# Antibody mutations at a charged surface of a DUF4258 protein

Where charged side chains lie beside exposed hydrophobic ones, a binder must cover the nonpolar surface without stranding a charge away from water. This site on a DUF4258 domain-containing protein from Hyphomicrobiales posed that problem for an antibody Fv. All structures and binding effects described here were computed, not measured.

Target sequence: MSNILRRVQTLVRSGDYIVSRHGFRELAADDIVAEEALGGIEAAFVVEEYLESRKEPSVLVLQYDRGGRPIHVMWGVPRNAGRPAILVTAYRPAPERWSNDFKRRLK

Starting Fv: VH: DVQLKQSGPGLVQPSQSLSITCTVSGFSLTDDDVHWVRQSPGKGLEWLGVIQSSGRTFYNAAFISRLTISKDNSKSQVFFKMNSLQANDTGIYYCGRETISTSSDYWGQGTSVTVSS VL: DIQMTQTTSSLSASLGDRVTISCRASQDYSGWLNWYQQKPDGTVKLLIYYVKYLYSGVPSRFSGSGSGTDYSLTISNLEQEDIATYFCQQLSLNSDTFGGGTKLEIK

In silico complex, binder last:
Amino acid sequence: MSNILRRVQTLVRSGDYIVSRHGFRELAADDIVAEEALGGIEAAFVVEEYLESRKEPSVLVLQYDRGGRPIHVMWGVPRNAGRPAILVTAYRPAPERWSNDFKRRLK
Amino acid sequence: DVQLKQSGPGLVQPSQSLSITCTVSGFSLTDDDVHWVRQSPGKGLEWLGVIQSSGRTFYNAAFISRLTISKDNSKSQVFFKMNSLQANDTGIYYCGRETISTSSDYWGQGTSVTVSS
Amino acid sequence: DIQMTQTTSSLSASLGDRVTISCRASQDYSGWLNWYQQKPDGTVKLLIYYVKYLYSGVPSRFSGSGSGTDYSLTISNLEQEDIATYFCQQLSLNSDTFGGGTKLEIK
Repeated sequence: MSNILRRVQTLVRSGDYIVSRHGFRELAADDIVAEEALGGIEAAFVVEEYLESRKEPSVLVLQYDRGGRPIHVMWGVPRNAGRPAILVTAYRPAPERWSNDFKRRLK
Repeated sequence: DVQLKQSGPGLVQPSQSLSITCTVSGFSLTDDDVHWVRQSPGKGLEWLGVIQSSGRTFYNAAFISRLTISKDNSKSQVFFKMNSLQANDTGIYYCGRETISTSSDYWGQGTSVTVSS
Repeated sequence: DIQMTQTTSSLSASLGDRVTISCRASQDYSGWLNWYQQKPDGTVKLLIYYVKYLYSGVPSRFSGSGSGTDYSLTISNLEQEDIATYFCQQLSLNSDTFGGGTKLEIK
């Protein structure tokens, strides 16, 4: 399965994570409860992986809030240190940009 | 090497506007956020606001009515404009980079601003 | 808003000493706290982010700790180049506040 998702899950489980300032502001702006983004990581589905970027390796996952509504969460892991896990951003995926199950980008 | 270089006036008359340009190098404004902080004798350090890589802005509530932050990605410039300055706005104004780890890891040299009473 | 108090505004110590600088929050918050060094020439550098993580290139004699309302920066084996003012900064959802600073001088 996804190596980066397993790493994020391990780090979050052990409390070795941060929410980026960028992610903090995005959570507030989209009215997403941070606890739901953190608590949903164990059942998260990998949507996309960004392993070859010049930026830190990251993974976009699909999670659901308490009301069963989909949220996308982006997690990063520093390439050199391997820690902490970083919540980069979170948002509610737009139906016109994503498949009906929110697992694949349209086009 | 990451650098943030600031320009703008040092002396401002009461009720006038302050404009500072922060020119960045060593990173792209489409990759990282830029925030603004001021340092004053009476209030110490205060966070003022941020423009994110996307262009989205967030402001300290105490300043939102008179502060505008904007940028030009192609020129690597961030623009700070604050209206209606008064004597208690005297201080040193800094721009700084915020990365995804939410650190203000690089700061500009500061712009000393005096509002004559 | 959460206020950060650095009760010690000035501190004198000898080369080689272990120095601890304290920062206290007015109430418990998310625990997100950074430490900065401001040199006499005005140059500001990040030392510690997210309470305990050492920023790249910062000497290992610097460390951060704390939780709840109480946070500290420790400098082991004080060196001449450590003459500076040290600030903490808390970050919460819609509030960033700094401590008043602690000026460190060599005896």

Numbering is sequential along each chain. The prefixes H: and L: mark heavy- and light-chain residues, and unprefixed residues belong to the target. Each candidate was built on the current lead, initially the starting Fv, and compared with it.

## 1. L:L93P

L:L93, in CDR-L3, rested against F24 and A28. In this model, L:L93P appeared to leave binding about the same, and it was not kept. Proline touched F24 but not A28, a loss perhaps offset by new contacts elsewhere, including a salt bridge from H:E98 to R21.

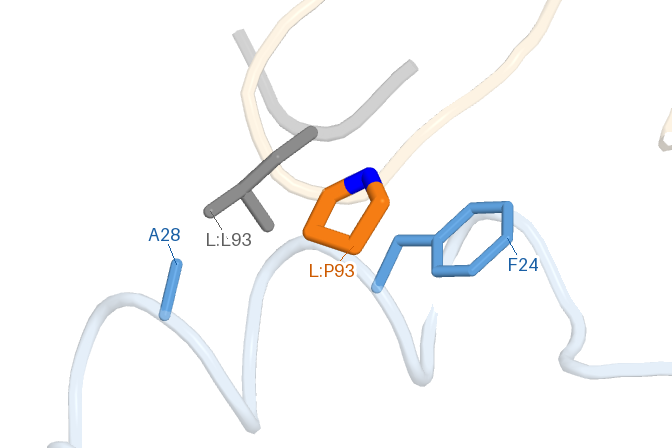
L:L93P near F24 and A28, with the old side chain gray, the new orange and target residues blue. In every panel, a dashed line is a polar contact in that particular model; the text goes by what most predictions agree on, which may be fewer bonds.

## 2. H:F58I and L:S92D

H:F58 lay against R25, and L:S92 made a backbone hydrogen bond to R21. The pair seemed to diminish predicted affinity sharply and was dropped. No reliable binding geometry emerged, leaving the cause unresolved.

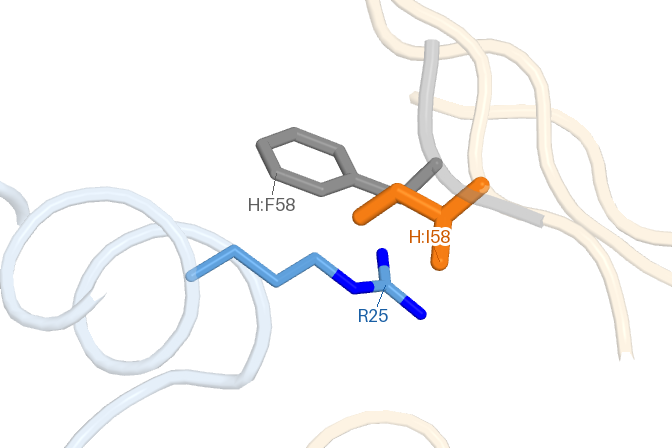
H:F58I beside R25.

## 3. H:T102Y and L:Y50D

H:T102 had no consistent target contact, whereas L:Y50 covered I18. Once mutated, the Fv became a much weaker binder in the model, and the lead stood. Its placement was uncertain, although aspartate would plausibly cover isoleucine poorly.

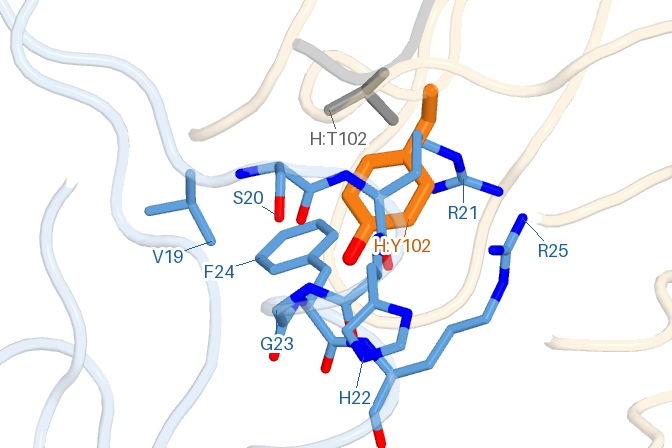
H:T102Y overlaid on the earlier pose, near target residues V19 to R25.

## 4. H:R56K and L:W32M

H:R56 formed a salt bridge with E26, and L:W32 spanned V19, S20 and R21. Compared with the current lead, this candidate lost predicted affinity and was set aside. Lysine preserved the charge, but without a dependable pose neither mutation could be blamed.

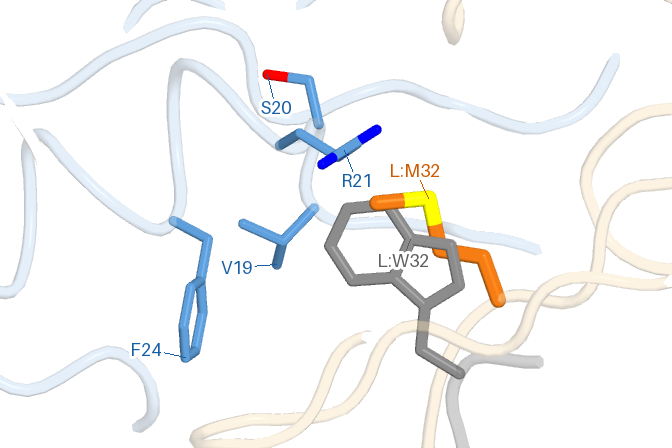
L:W32M with V19, S20, R21 and F24.

## 5. L:W32F and L:D96F

L:W32 lay across V19 to R21, while L:D96 paired ionically with R21. In this model, the two phenylalanines appeared to make binding far worse, and both were discarded. The complex was poorly defined, but removing a countercharge for R21 may have been costly.

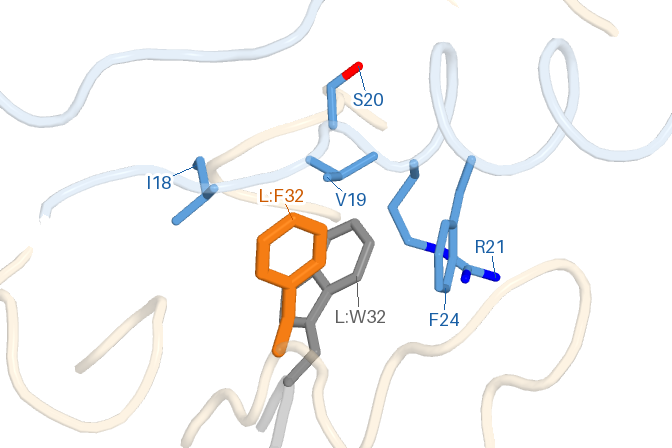
L:W32F superimposed on the earlier pose, near I18 to R21 and F24.

## 6. H:V50A and H:S101D

H:V50 contacted R25, and H:S101 only grazed I18 and I86. These mutations seemed to reduce predicted affinity and were not retained. The model could not place the candidate with confidence, though repulsion between aspartate and nearby E56 was one possible cause.

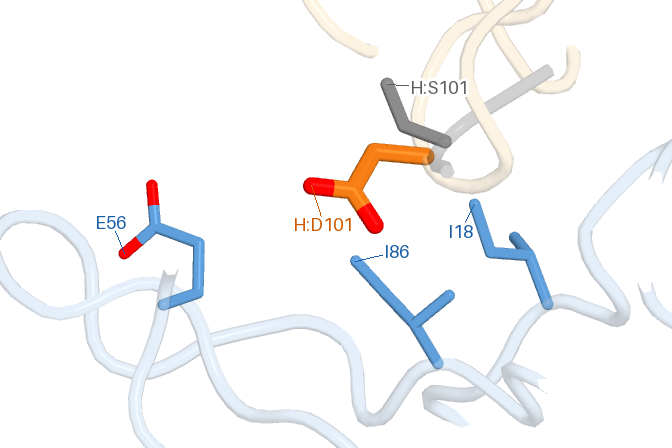
H:S101D with I18, E56 and I86.

## 7. H:I100R and L:W32M

H:I100, in CDR-H3, touched V88, and L:W32 covered V19 to R21. With both mutations introduced, the Fv became a tighter binder in the model and took over as the current lead.

Arginine retained V88, lay against H22, formed a salt bridge with E56, and hydrogen-bonded to S58 and, through a backbone contact, S20. Methionine met F24, while H:S101 gained a hydrogen bond to E56 and contact with I86. Arginine's long hydrocarbon stem and charged tip probably suited this mixed surface, although neither mutation was tested alone.

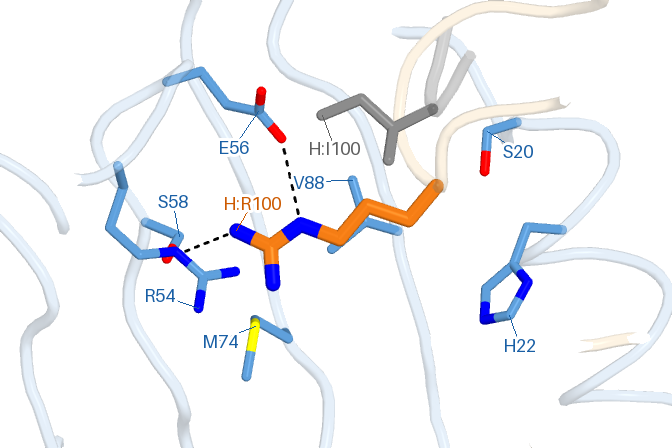
H:I100R among S20, H22, E56, S58 and V88.

## 8. H:D33Q and L:D96W

H:D33 touched and hydrogen-bonded to H22, and L:D96 balanced R21. Relative to the current lead, the candidate showed lower predicted affinity and was abandoned. Glutamine merely brushed R21 and R25, tryptophan found no stable partner, and the H:R56 bridge to E26 disappeared. Removing acids beside the target's arginines probably weakened charge complementarity.

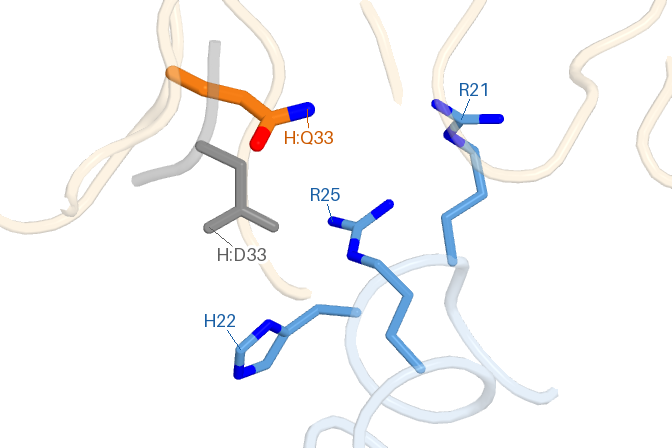
H:D33Q near R21, H22 and R25.

## 9. H:S101G and L:L91T

H:S101 hydrogen-bonded to E56 and touched I86, while L:L91 lay along R21. In this model, the mutations appeared to worsen binding, so the lead was unchanged. Threonine still contacted R21, but glycine lost the E56 bond and scarcely reached I86, losses that may have outweighed new hydrogen bonds elsewhere.

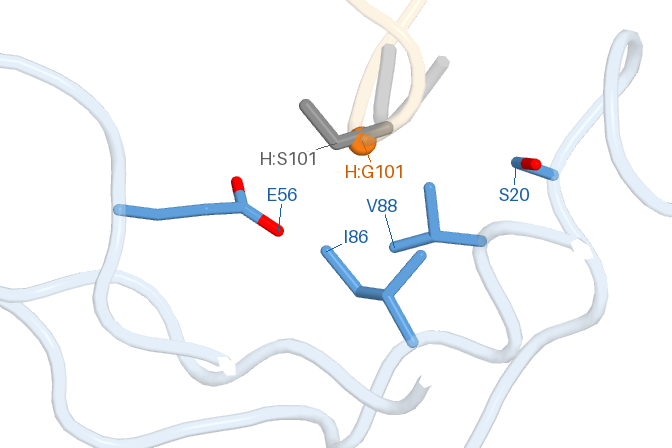
H:S101G with S20, E56, I86 and V88.

## 10. H:R56P and H:R100S

H:R56 paired with E26 and touched A29, and H:R100 engaged S20, H22, E56, S58 and V88. Replacing both seemed to cut predicted affinity severely, and the arginines stayed. Proline made no lasting contact, and serine kept only S20 and V88. Losing the salt bridges to both glutamates was a likely cause.

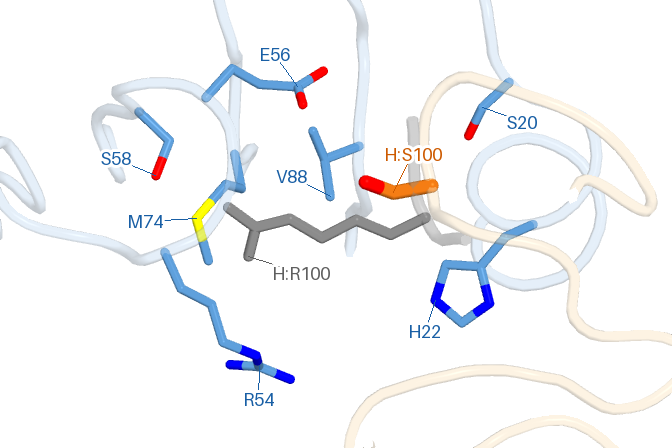
H:R100S among S20, H22, E56, S58 and V88.

## 11. L:Y50F and L:Y53F

L:Y50 contacted I18 and S20 and hydrogen-bonded to the R21 backbone, while L:Y53 contacted I18 and P84 and hydrogen-bonded to D16. Once both were mutated, the Fv became a weaker binder in the model and was passed over. L:F50 still touched I18 and L:F53 met R83 and P84, but both hydrogen bonds were gone, suggesting that at least one hydroxyl mattered.

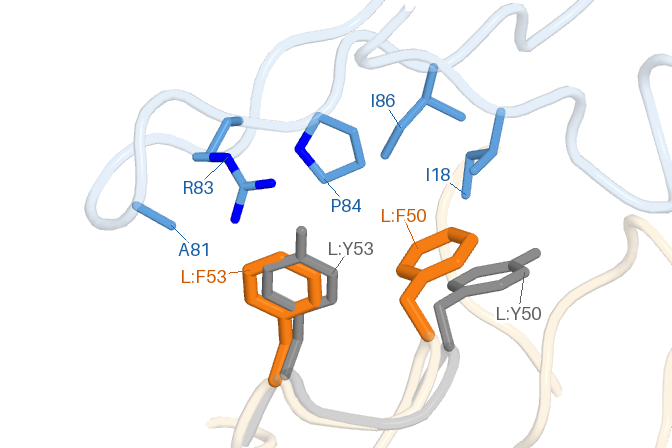
L:Y50F and L:Y53F near I18, R83 and P84, with the old binder overlaid on the new pose.

## 12. H:D33S and H:S101N

H:D33 hydrogen-bonded to H22, and H:S101 bonded to E56 beside I86. Against the current lead, this candidate showed a large loss of predicted affinity and was not adopted. Both replacements made only glancing contacts. Serine was perhaps too short to reach H22, and asparagine poorly shaped to engage E56.

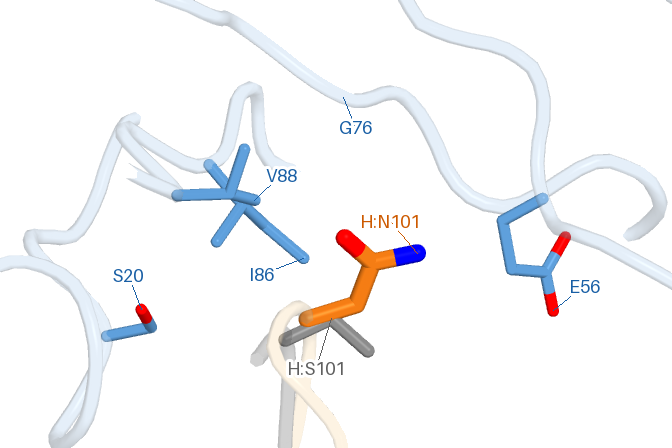
H:S101N with S20, E56, I86 and V88.

## 13. H:V50Y and L:Y50V

H:V50 touched R25, and L:Y50 engaged I18, S20 and the R21 backbone. In this model, the exchange appeared to leave binding much poorer, and the lead remained. No trustworthy pose was obtained, but valine, like the earlier replacements of L:Y50, lacked the phenolic hydroxyl.

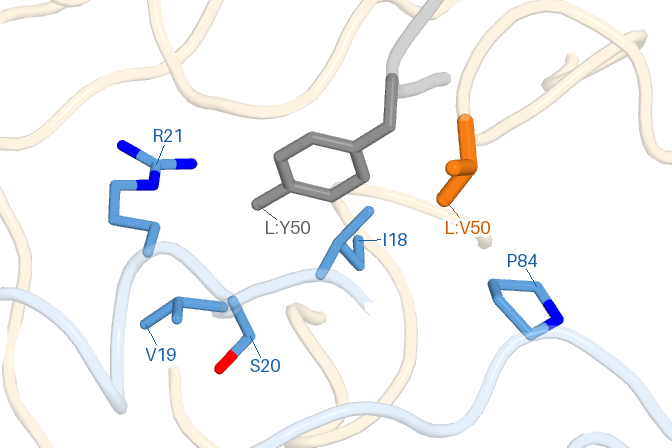
L:Y50V near I18 to R21 and P84.

## 14. H:R56F and L:N94G

H:R56 engaged E26 and A29, whereas L:N94 had no regular partner. The pair seemed to lower predicted affinity greatly and was not carried forward. Neither new residue held a target contact. Losing the E26 salt bridge was the evident change, although glycine might also have loosened CDR-L3.

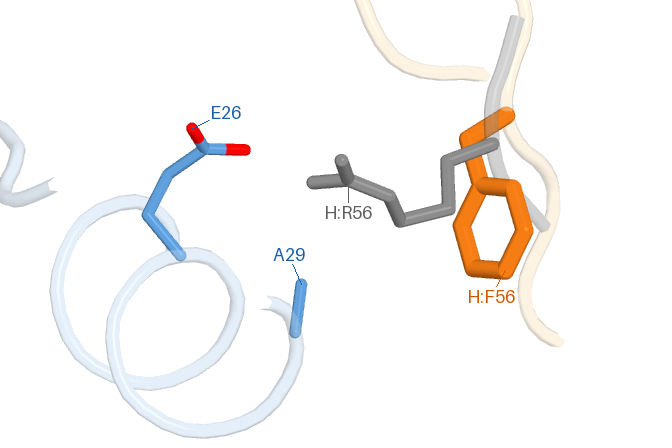
H:R56F beside E26 and A29.

## 15. H:S53Y and H:F58L

In CDR-H2, H:S53 scarcely reached H22, and H:F58 rested on R25. With these mutations, the Fv became a tighter binder in the model and replaced the current lead. Tyrosine settled against H22, while leucine only skimmed R25. Ring contact with the histidine may have compensated for thinner packing around R25 and the loss of H:D33's hydrogen bond to H22.

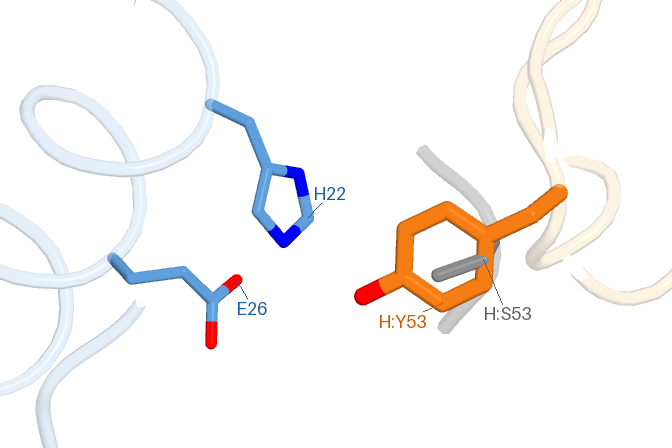
H:S53Y beside H22 and E26.

## 16. L:L91M

L:L91 lay against R21. Compared with the current lead, the L:L91M candidate gained predicted affinity and became the new lead. Methionine touched the same residue, and a hydrogen bond from L:S56 to N80 was lost, so the contacts did not explain the gain. A flexible, unbranched chain may fit arginine's stem more closely.

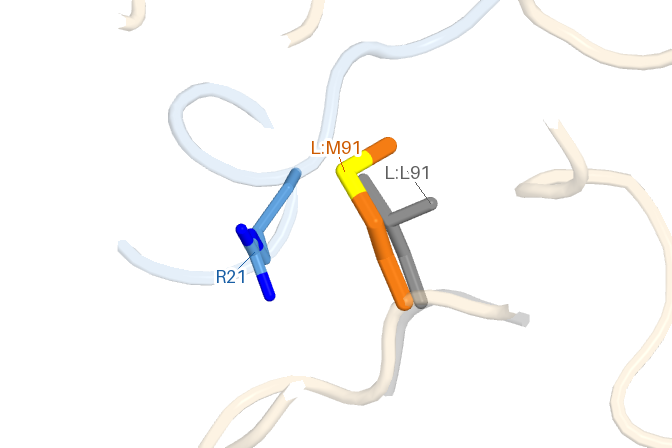
L:L91M beside R21.

## 17. H:Q52L and H:S103G

H:Q52 by now only brushed R25, and H:S103 had no persistent contact. In this model, the mutations appeared to improve binding, and both were kept. Leucine lay against R25, plausibly covering its hydrocarbon stem. Glycine touched nothing consistently but may have let CDR-H3 adjust, since H:R100 recovered contacts with E56, S58 and V88 that had lapsed.

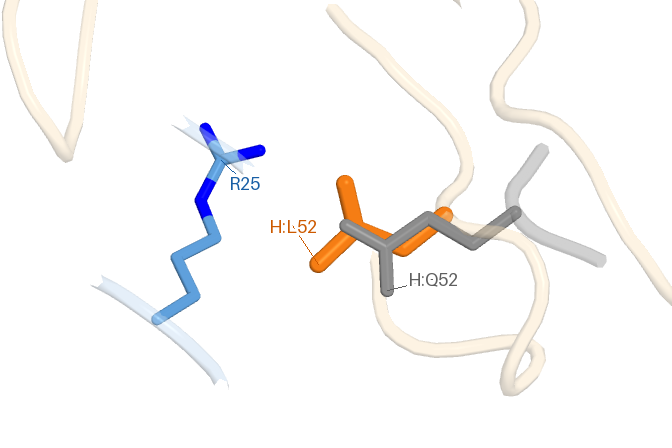
H:Q52L beside R25.

## The final design and the target's preferences

Candidate 17 was the best overall, with a confidently modelled interface and far better predicted binding than the starting Fv. It carried H:Q52L, H:S53Y, H:F58L, H:I100R, H:S103G, L:W32M and L:L91M.

Final Fv: VH: DVQLKQSGPGLVQPSQSLSITCTVSGFSLTDDDVHWVRQSPGKGLEWLGVILYSGRTLYNAAFISRLTISKDNSKSQVFFKMNSLQANDTGIYYCGRETRSTGSDYWGQGTSVTVSS VL: DIQMTQTTSSLSASLGDRVTISCRASQDYSGMLNWYQQKPDGTVKLLIYYVKYLYSGVPSRFSGSGSGTDYSLTISNLEQEDIATYFCQQMSLNSDTFGGGTKLEIK

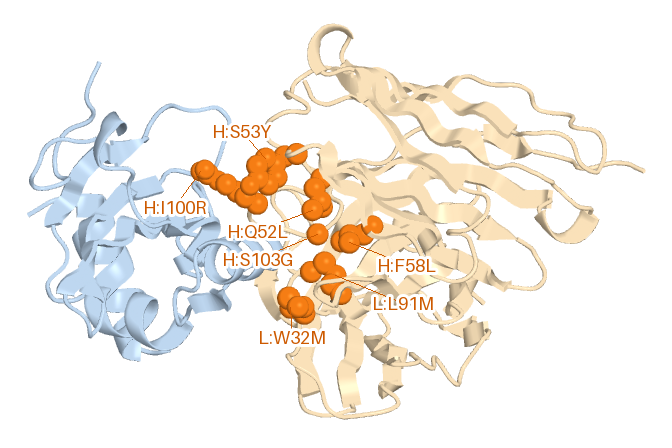
The final complex, with the target pale blue, the binder pale orange and side chains differing from the start as orange spheres.

The predictions favored giving the target's helical arginines both countercharges and nonpolar cover. R21 paired with L:D96 and H:E98 and lay against L:M91 and L:M32, the latter also touching F24. R25 paired with H:D33 and lay against H:L52. Around E56, the models preferred a long cation at H:100 and a small hydroxyl at H:101. Tyrosines combined packing with hydrogen bonding: H:Y53 at H22 and E26, L:Y50 at I18 and the R21 backbone, and L:Y53 at P84 and D16.

Most mutations came in pairs, so only L:L91M earned individual credit. With that caveat, the predictions argued against removing the acids at H:33 and L:96, stripping the CDR-L2 tyrosines of their hydroxyls, shortening H:R100 or replacing H:S101. They also favored keeping H:R56, although its bridge to E26 was absent from the final model.